# Antibody Fv designs against a Eubacteriales helix-turn-helix protein

The target is a helix-turn-helix protein from Eubacteriales.

Target sequence: MDLDYKKIGVRVRTERKALNLSREKFAEIIDLSVNYVGQIERGEKRFSVDTICRISECLHSSLDYLIKGVDLPNTDKPASELSYLLDKCSKYETSLITDVVKVLIPRIKE

Starting Fv (heavy chain H: and light chain L:, each numbered sequentially): VH: QVQLVQSGAEVRKPGASVKVSCKASGDSFSSYAYSWVRQAPGQGLEWMGSIRPSDGRTAYAQKFQGRVTITADESTSTAYMELSSLRSEDTAIYYCARNVGHLHFFGSWGKGTLVTVSS VL: DIQMTQSPSTLSASIGDRVTITCRASEGILDFLAWYQQKPGKAPKLLIYKASILDSGAPSRFSGSGSGTDFTLTISSLQPDDFATYYCQQAFSKPFTFGGGTKLEIK

Predicted structure:
Amino acid sequence: MDLDYKKIGVRVRTERKALNLSREKFAEIIDLSVNYVGQIERGEKRFSVDTICRISECLHSSLDYLIKGVDLPNTDKPASELSYLLDKCSKYETSLITDVVKVLIPRIKE
Amino acid sequence: QVQLVQSGAEVRKPGASVKVSCKASGDSFSSYAYSWVRQAPGQGLEWMGSIRPSDGRTAYAQKFQGRVTITADESTSTAYMELSSLRSEDTAIYYCARNVGHLHFFGSWGKGTLVTVSS
Amino acid sequence: DIQMTQSPSTLSASIGDRVTITCRASEGILDFLAWYQQKPGKAPKLLIYKASILDSGAPSRFSGSGSGTDFTLTISSLQPDDFATYYCQQAFSKPFTFGGGTKLEIK
Repeated sequence: MDLDYKKIGVRVRTERKALNLSREKFAEIIDLSVNYVGQIERGEKRFSVDTICRISECLHSSLDYLIKGVDLPNTDKPASELSYLLDKCSKYETSLITDVVKVLIPRIKE
Repeated sequence: QVQLVQSGAEVRKPGASVKVSCKASGDSFSSYAYSWVRQAPGQGLEWMGSIRPSDGRTAYAQKFQGRVTITADESTSTAYMELSSLRSEDTAIYYCARNVGHLHFFGSWGKGTLVTVSS
Repeated sequence: DIQMTQSPSTLSASIGDRVTITCRASEGILDFLAWYQQKPGKAPKLLIYKASILDSGAPSRFSGSGSGTDFTLTISSLQPDDFATYYCQQAFSKPFTFGGGTKLEIK
């Protein structure tokens, strides 16, 4: 039940940057101040439900991902990192990656 | 279901001001953003500005900066647009709209208010 | 300002036809694009927002596609109620500009 606003802020920043949106452009799109966006991304602000919904709509990121997330990439847990990367892929991209992995695994285990 | 009821047609002389109202019914007024879009006779659509009543934040098209003021009154569920220093080019139908979701897409529209500026 | 260029400016089609209207943005707008229908003497009506999401008040024969700079509105089977002027609008950068319109006339 406790929200980790720092992790939420990191996910927001990551998704914004993936779209090549500056903080200024992002703030303009969602009608927030640039300073407030910065506070959110640094985990310094307990934002409203309305605010996180604006962010979700703009970034095409689900509320489940933004709020709960998946485990962040971790060098000690390769499966968690792979799952995180795949969560950012479309169905087509995931299918392509899966097909490549299916070809590779038998060769590696020889 | 929201209905947006706009004030009646206005006639003004050049240099005057006009204030158009937009009363929202059937919704939670402060949960949404409202926008003003105008259309000159035989012309396309032009966004003027928007307001979010919950915190009073506005956004304006630069073309109208300094001449347009958009306000909201939560107690009456009414948004207002005031345009000053009117010119003949300001003759248009002025629409209010409720934004869809939290971005600048214009969902429910009022019927429009004709403002005529003539000497 | 981001210019929105619609084509064609006028389109004639028959009832039952598949109709396609295009909109081009002068710079990338991701998917921050809406489509509106306007009949003479009436307010615009939202059809599509976020490039492809059908508004709840719009008929299912309307669909939208595209991202970046090139966008398309499609009517799968033209009905008599569909003759109107159609506008695209970008919601990416202020001022939120509209296209010049496409007048759809039914033969």

All structures and changes in binding reported here are computed predictions, not measurements.

Design 1. L:Lys94 to Leu, compared with the starting baseline, is predicted to reduce affinity for the target. The lysine, in CDR-L3, lies against target Glu28 and hydrogen-bonds to it through its own backbone. The variant cannot be placed reliably. Leucine retains the backbone group, so the loss may reflect the missing long, positive side chain beside an acid.

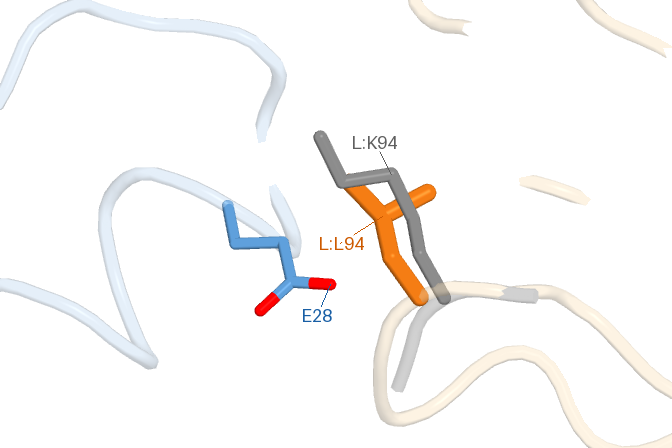
L:Lys94 to Leu near target Glu28, overlaid on the baseline pose, with the old side chain gray, the new one orange and target residues blue. Dashes in these pictures mark polar contacts in a single prediction; the text follows the consensus of the predictions, so the two can differ.

Design 2. H:Arg57 to Ile may leave the binder about as potent at binding as the baseline. The arginine, in CDR-H2, hydrogen-bonds to the backbone of target Asp31, a loop residue that isoleucine only grazes. The bond appears dispensable, but the substitution brings no gain and is not kept.

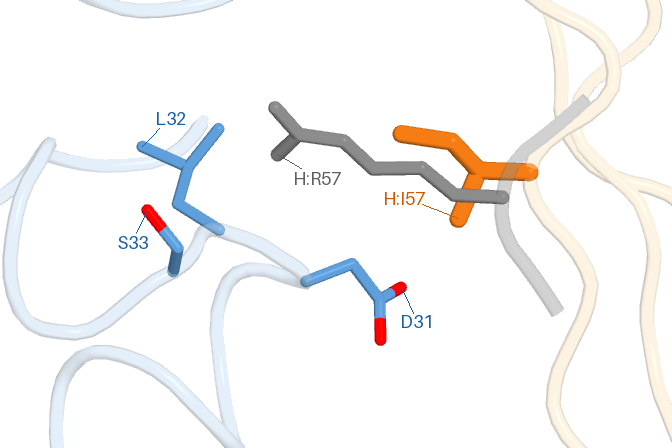
H:Arg57 to Ile with target Asp31, Leu32 and Ser33.

Design 3. Predicted binding strength for the H:His102 to Tyr variant is roughly level with the baseline. In CDR-H3, histidine hydrogen-bonds to target Asp50, rests on Cys53, Arg54 and Glu57 of the same helix, and bonds to Glu57 through its own backbone. Tyrosine exchanges the Asp50 bond for packing and retains the rest, while L:Leu30 gains contact with target Leu19. The added packing may offset the lost bond. Histidine stays.

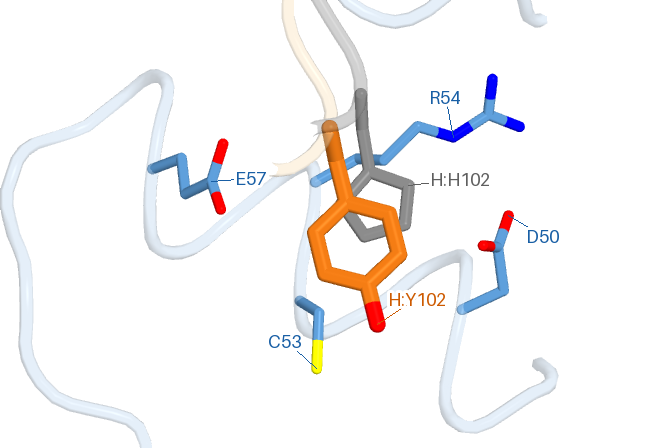
H:His102 to Tyr with target Asp50, Cys53, Arg54 and Glu57.

Design 4. The computed result for L:Phe92 to Val is a setback. This CDR-L3 ring covers target Leu21, Lys25 and Ile29, whose aliphatic carbons suit a broad nonpolar partner. The variant's position on the target is uncertain, but valine is probably too small to span all three.

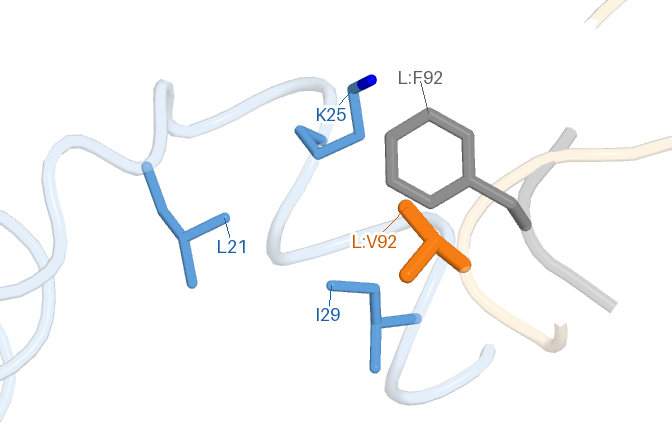
L:Phe92 to Val with target Leu21, Lys25 and Ile29.

Design 5. Following H:Gly101 to Leu, the binder is expected to bind more weakly than the baseline. This CDR-H3 glycine makes only marginal contact with target Glu57, and no dependable pose emerges for leucine. The contacts do not explain the loss, although the loop may need glycine's small size or backbone freedom.

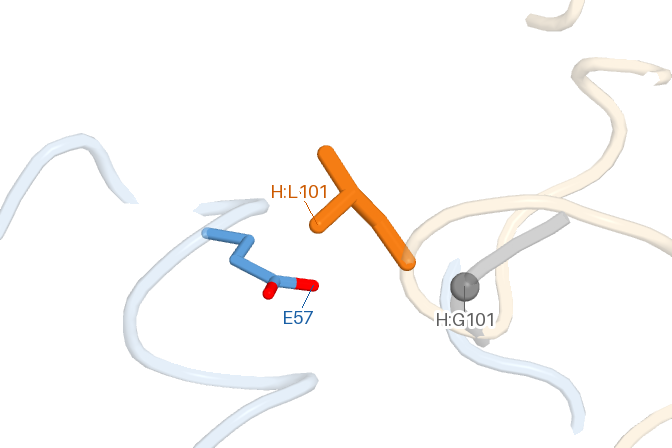
H:Gly101 to Leu with target Glu57.

Design 6. H:His102 to Met is predicted to lower affinity relative to the baseline. The modelled complex is too uncertain to assign new contacts. Methionine has neither histidine's polar ring, which bonds to target Asp50, nor the broad face that tyrosine sets against it, so it may engage that residue poorly.

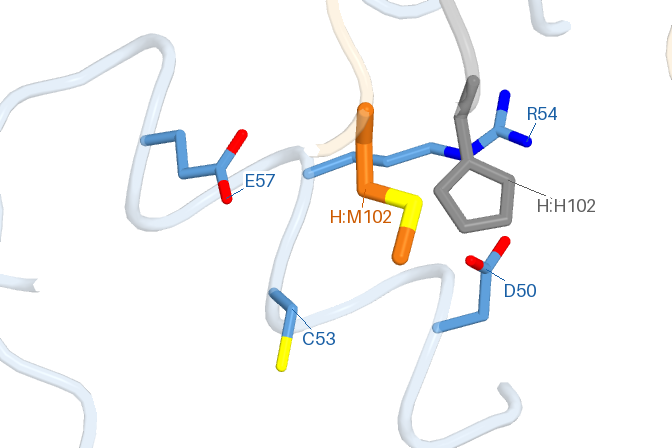
H:His102 to Met with target Asp50, Cys53, Arg54 and Glu57.

Design 7. L:Phe92 to Ile may, by prediction, make the binder less potent than the baseline. As with valine, the binding geometry is unresolved. Isoleucine is larger and strongly hydrophobic, which suggests that covering target Leu21, Lys25 and Ile29 depends on the ring's reach and flat shape as well as its nonpolar character.

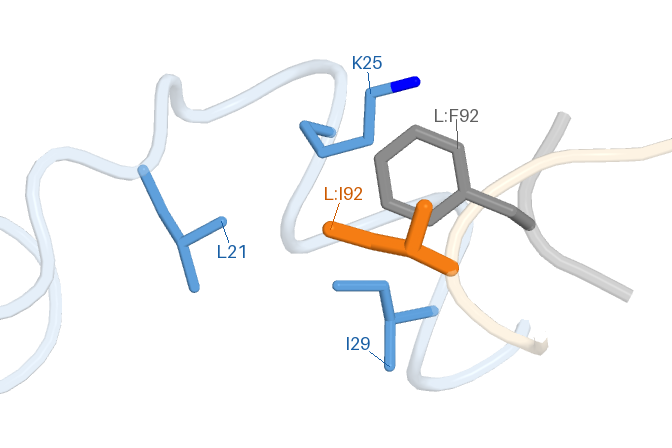
L:Phe92 to Ile with target Leu21, Lys25 and Ile29.

Design 8. Modelled binding strength for the L:Phe92 to Glu variant is far below the baseline, and no trustworthy pose is found. Glutamate could in principle pair with target Lys25, but it removes the ring and brings a charge toward Leu21 and Ile29. The cost of burying that charge may explain why it fares worse than valine or isoleucine.

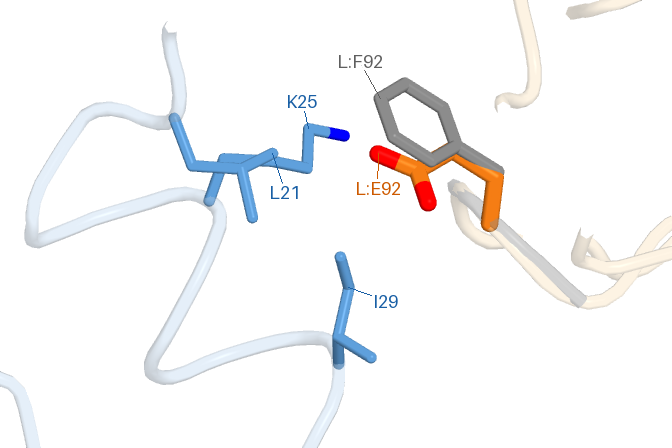
L:Phe92 to Glu, overlaid on the baseline pose, with target Leu21, Lys25 and Ile29.

Design 9. L:Lys94 to Asn amounts to a large predicted setback. The variant has no well-defined placement, so the fate of the backbone bond to target Glu28 is unknown. Like leucine, asparagine lacks lysine's charge and length. It also offers less nonpolar surface to lay against Glu28, which may account for the greater loss.

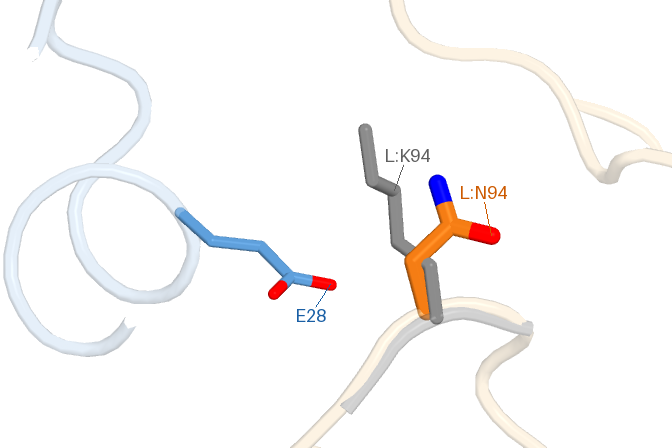
L:Lys94 to Asn, overlaid on the baseline pose, with target Glu28.

Design 10. After L:Phe32 to Asp, the binder is predicted to bind much more weakly than the baseline. This CDR-L1 ring sits on target Ile29 and Cys58, a nonpolar patch formed by two helices. The variant does not settle into a credible pose, and a short, charged side chain is probably a poor cover for such a surface.

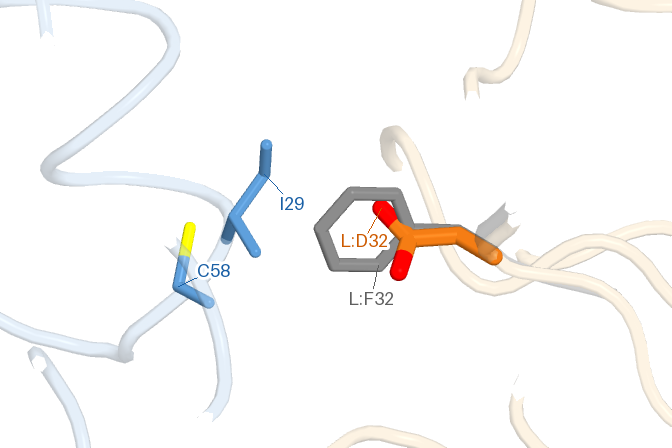
L:Phe32 to Asp, overlaid on the baseline pose, with target Ile29 and Cys58.

Design 11. L:Phe32 to Val is predicted to reduce affinity sharply from the baseline, again with an uncertain pose. Valine is nonpolar, so aspartate's charge is unlikely to be the whole explanation for the previous result. Both substitutions remove a large ring, which appears necessary to reach target Ile29 and Cys58.

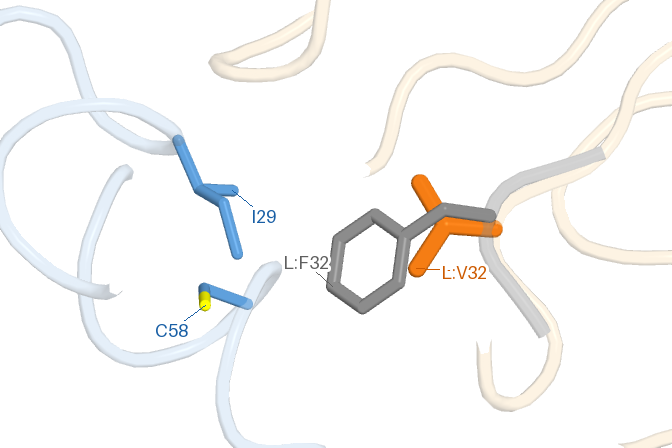
L:Phe32 to Val, overlaid on the baseline pose, with target Ile29 and Cys58.

Design 12. H:Leu103 to Gln may weaken binding relative to the baseline, according to the model. This CDR-H3 leucine leans on target Glu57, while the glutamine variant yields no reliable contacts. An amide could hydrogen-bond to glutamate, but the outcome suggests that nonpolar packing is more useful here.

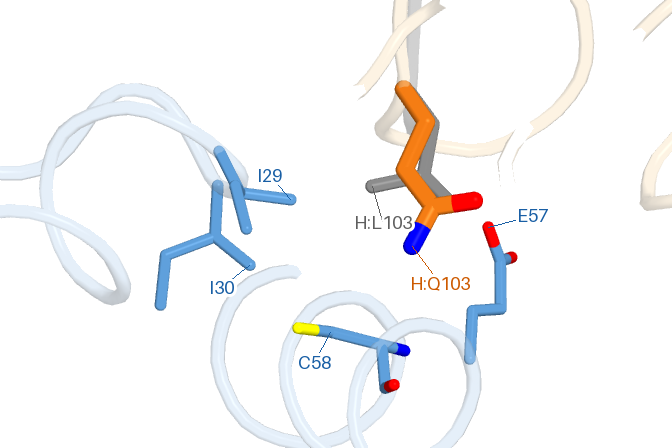
H:Leu103 to Gln, overlaid on the baseline pose, with target Ile29, Ile30, Glu57 and Cys58.

Design 13. Predicted binding strength for the H:Arg57 to Phe variant is higher than for the baseline. The ring gives up arginine's bond to the backbone of target Asp31 and packs against that residue, which isoleucine hardly reaches. H:Arg52 takes over the bond to the Asp31 backbone while losing its salt bridge to the side chain, and H:His102 gains a hydrogen bond to target Glu57. The benefit may come from the ring's packing, these rearrangements or both. This design becomes the baseline.

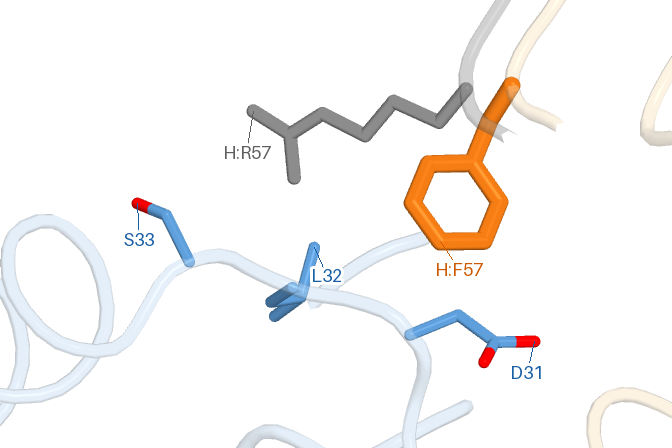
H:Arg57 to Phe with target Asp31, Leu32 and Ser33.

Design 14. The computed result for L:Lys50 to Arg is an improvement. In CDR-L2, lysine hydrogen-bonds to the backbone of target Glu57 and both bonds to and packs against His60. Arginine preserves these contacts and adds a bond to the backbone of Cys58. Its guanidinium group has several donors, which plausibly suit the neighboring carbonyls at the end of this helix. The substitution joins H:Phe57 in the baseline.

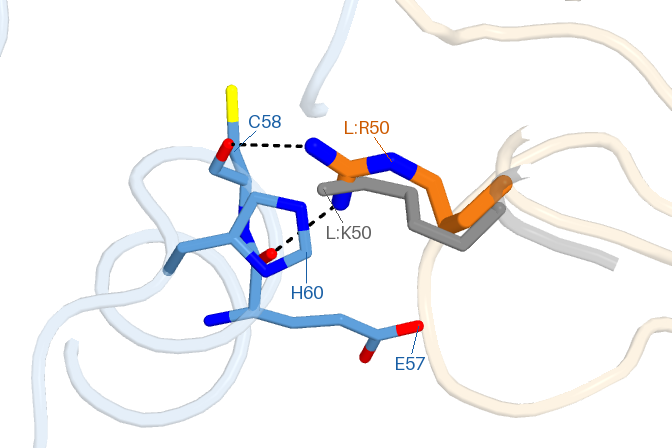
L:Lys50 to Arg with target Glu57, Cys58 and His60.

Design 15. Following H:His102 to Lys, the binder is expected to bind more strongly than the baseline. Histidine at this stage hydrogen-bonds to target Asp50 and Glu57 and packs on Arg54. Lysine forms a salt bridge with Asp50 and lies along Cys53, Arg54 and Glu57, while its backbone keeps the bond to Glu57 and adds one to Arg54. A long aliphatic stem with a positive tip appears well matched to this helix face. The substitution is carried forward.

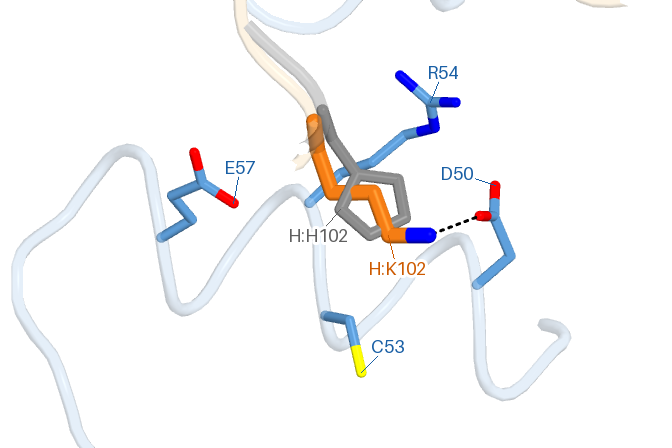
H:His102 to Lys, with the earlier binder overlaid on the new pose, beside target Asp50, Cys53, Arg54 and Glu57.

Design 16. H:Lys102 to Met, compared with the baseline, is predicted to reduce affinity. Methionine retains the packing on target Cys53, Arg54 and Glu57 and the backbone bonds, but loses the salt bridge with Asp50. This points to the charged tip as the source of lysine's advantage and agrees with the earlier methionine result. Lysine stays.

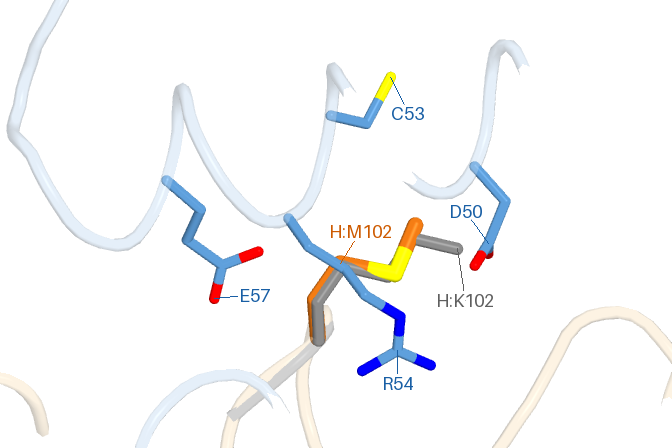
H:Lys102 to Met with target Asp50, Cys53, Arg54 and Glu57.

Design 17. L:Arg50 to Leu is expected to render the binder far less potent at binding than the baseline. Leucine still touches target His60 but makes no hydrogen bond to it or to the backbone of Glu57 and Cys58. Predicted affinity rises from leucine to lysine to arginine, which suggests that hydrogen bonding governs this position. Arginine is retained.

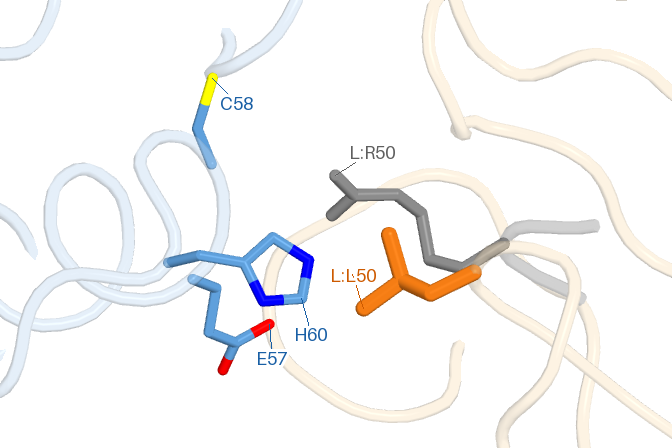
L:Arg50 to Leu with target Glu57, Cys58 and His60.

Design 18. Modelled binding strength for the H:Leu103 to Asn variant is lower than for the baseline. Leucine now nestles against target Ile29, Glu57 and Cys58, whereas asparagine only brushes Ile29 and Glu57. Together with the glutamine result, this suggests that the site prefers hydrophobic bulk to an amide. The substitution is dropped.

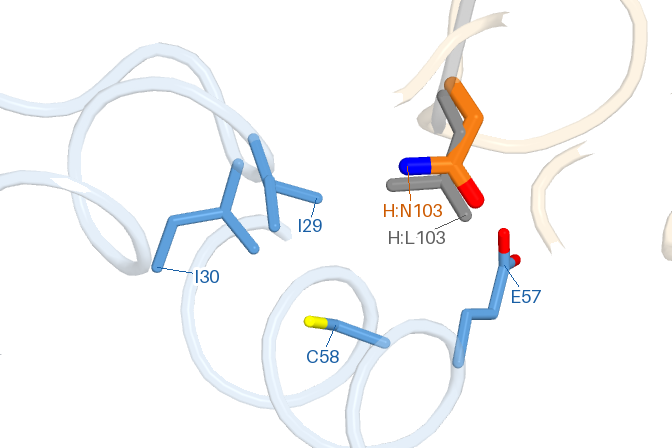
H:Leu103 to Asn with target Ile29, Ile30, Glu57 and Cys58.

The best design overall is design 15, which combines H:Arg57 to Phe, L:Lys50 to Arg and H:His102 to Lys. It is predicted to bind far better than the starting Fv, and its interface is modelled with confidence.

Final sequence: VH: QVQLVQSGAEVRKPGASVKVSCKASGDSFSSYAYSWVRQAPGQGLEWMGSIRPSDGFTAYAQKFQGRVTITADESTSTAYMELSSLRSEDTAIYYCARNVGKLHFFGSWGKGTLVTVSS VL: DIQMTQSPSTLSASIGDRVTITCRASEGILDFLAWYQQKPGKAPKLLIYRASILDSGAPSRFSGSGSGTDFTLTISSLQPDDFATYYCQQAFSKPFTFGGGTKLEIK

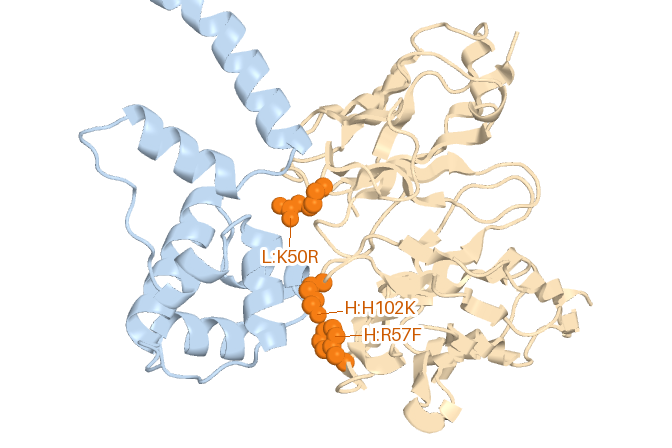
The final complex, with the target pale blue, the binder pale orange and side chains that differ from the start as orange spheres.

The predictions favor a nonpolar core bordered by long, positive side chains. In the core, the rings of L:Phe32 and L:Phe92 and the side chain of H:Leu103 converge on target Ile29 and between them cover Leu21, Lys25 and Cys58. Around it, the preferred residues are lysine at H:102 to pair with target Asp50, arginine at L:50 to bond with His60 and the Glu57 and Cys58 backbone, and lysine at L:94 beside Glu28. An aromatic ring at H:57 is favored against target Asp31, which also accepts hydrogen bonds from H:Arg52 and H:His104, although those two positions are untested.

The predictions argue against smaller or acidic replacements for either light-chain phenylalanine, amides at H:103 and a bulky residue in place of H:Gly101. They also disfavor removing the positive charge at L:50, L:94 or H:102, even when the new side chain preserves some of the packing.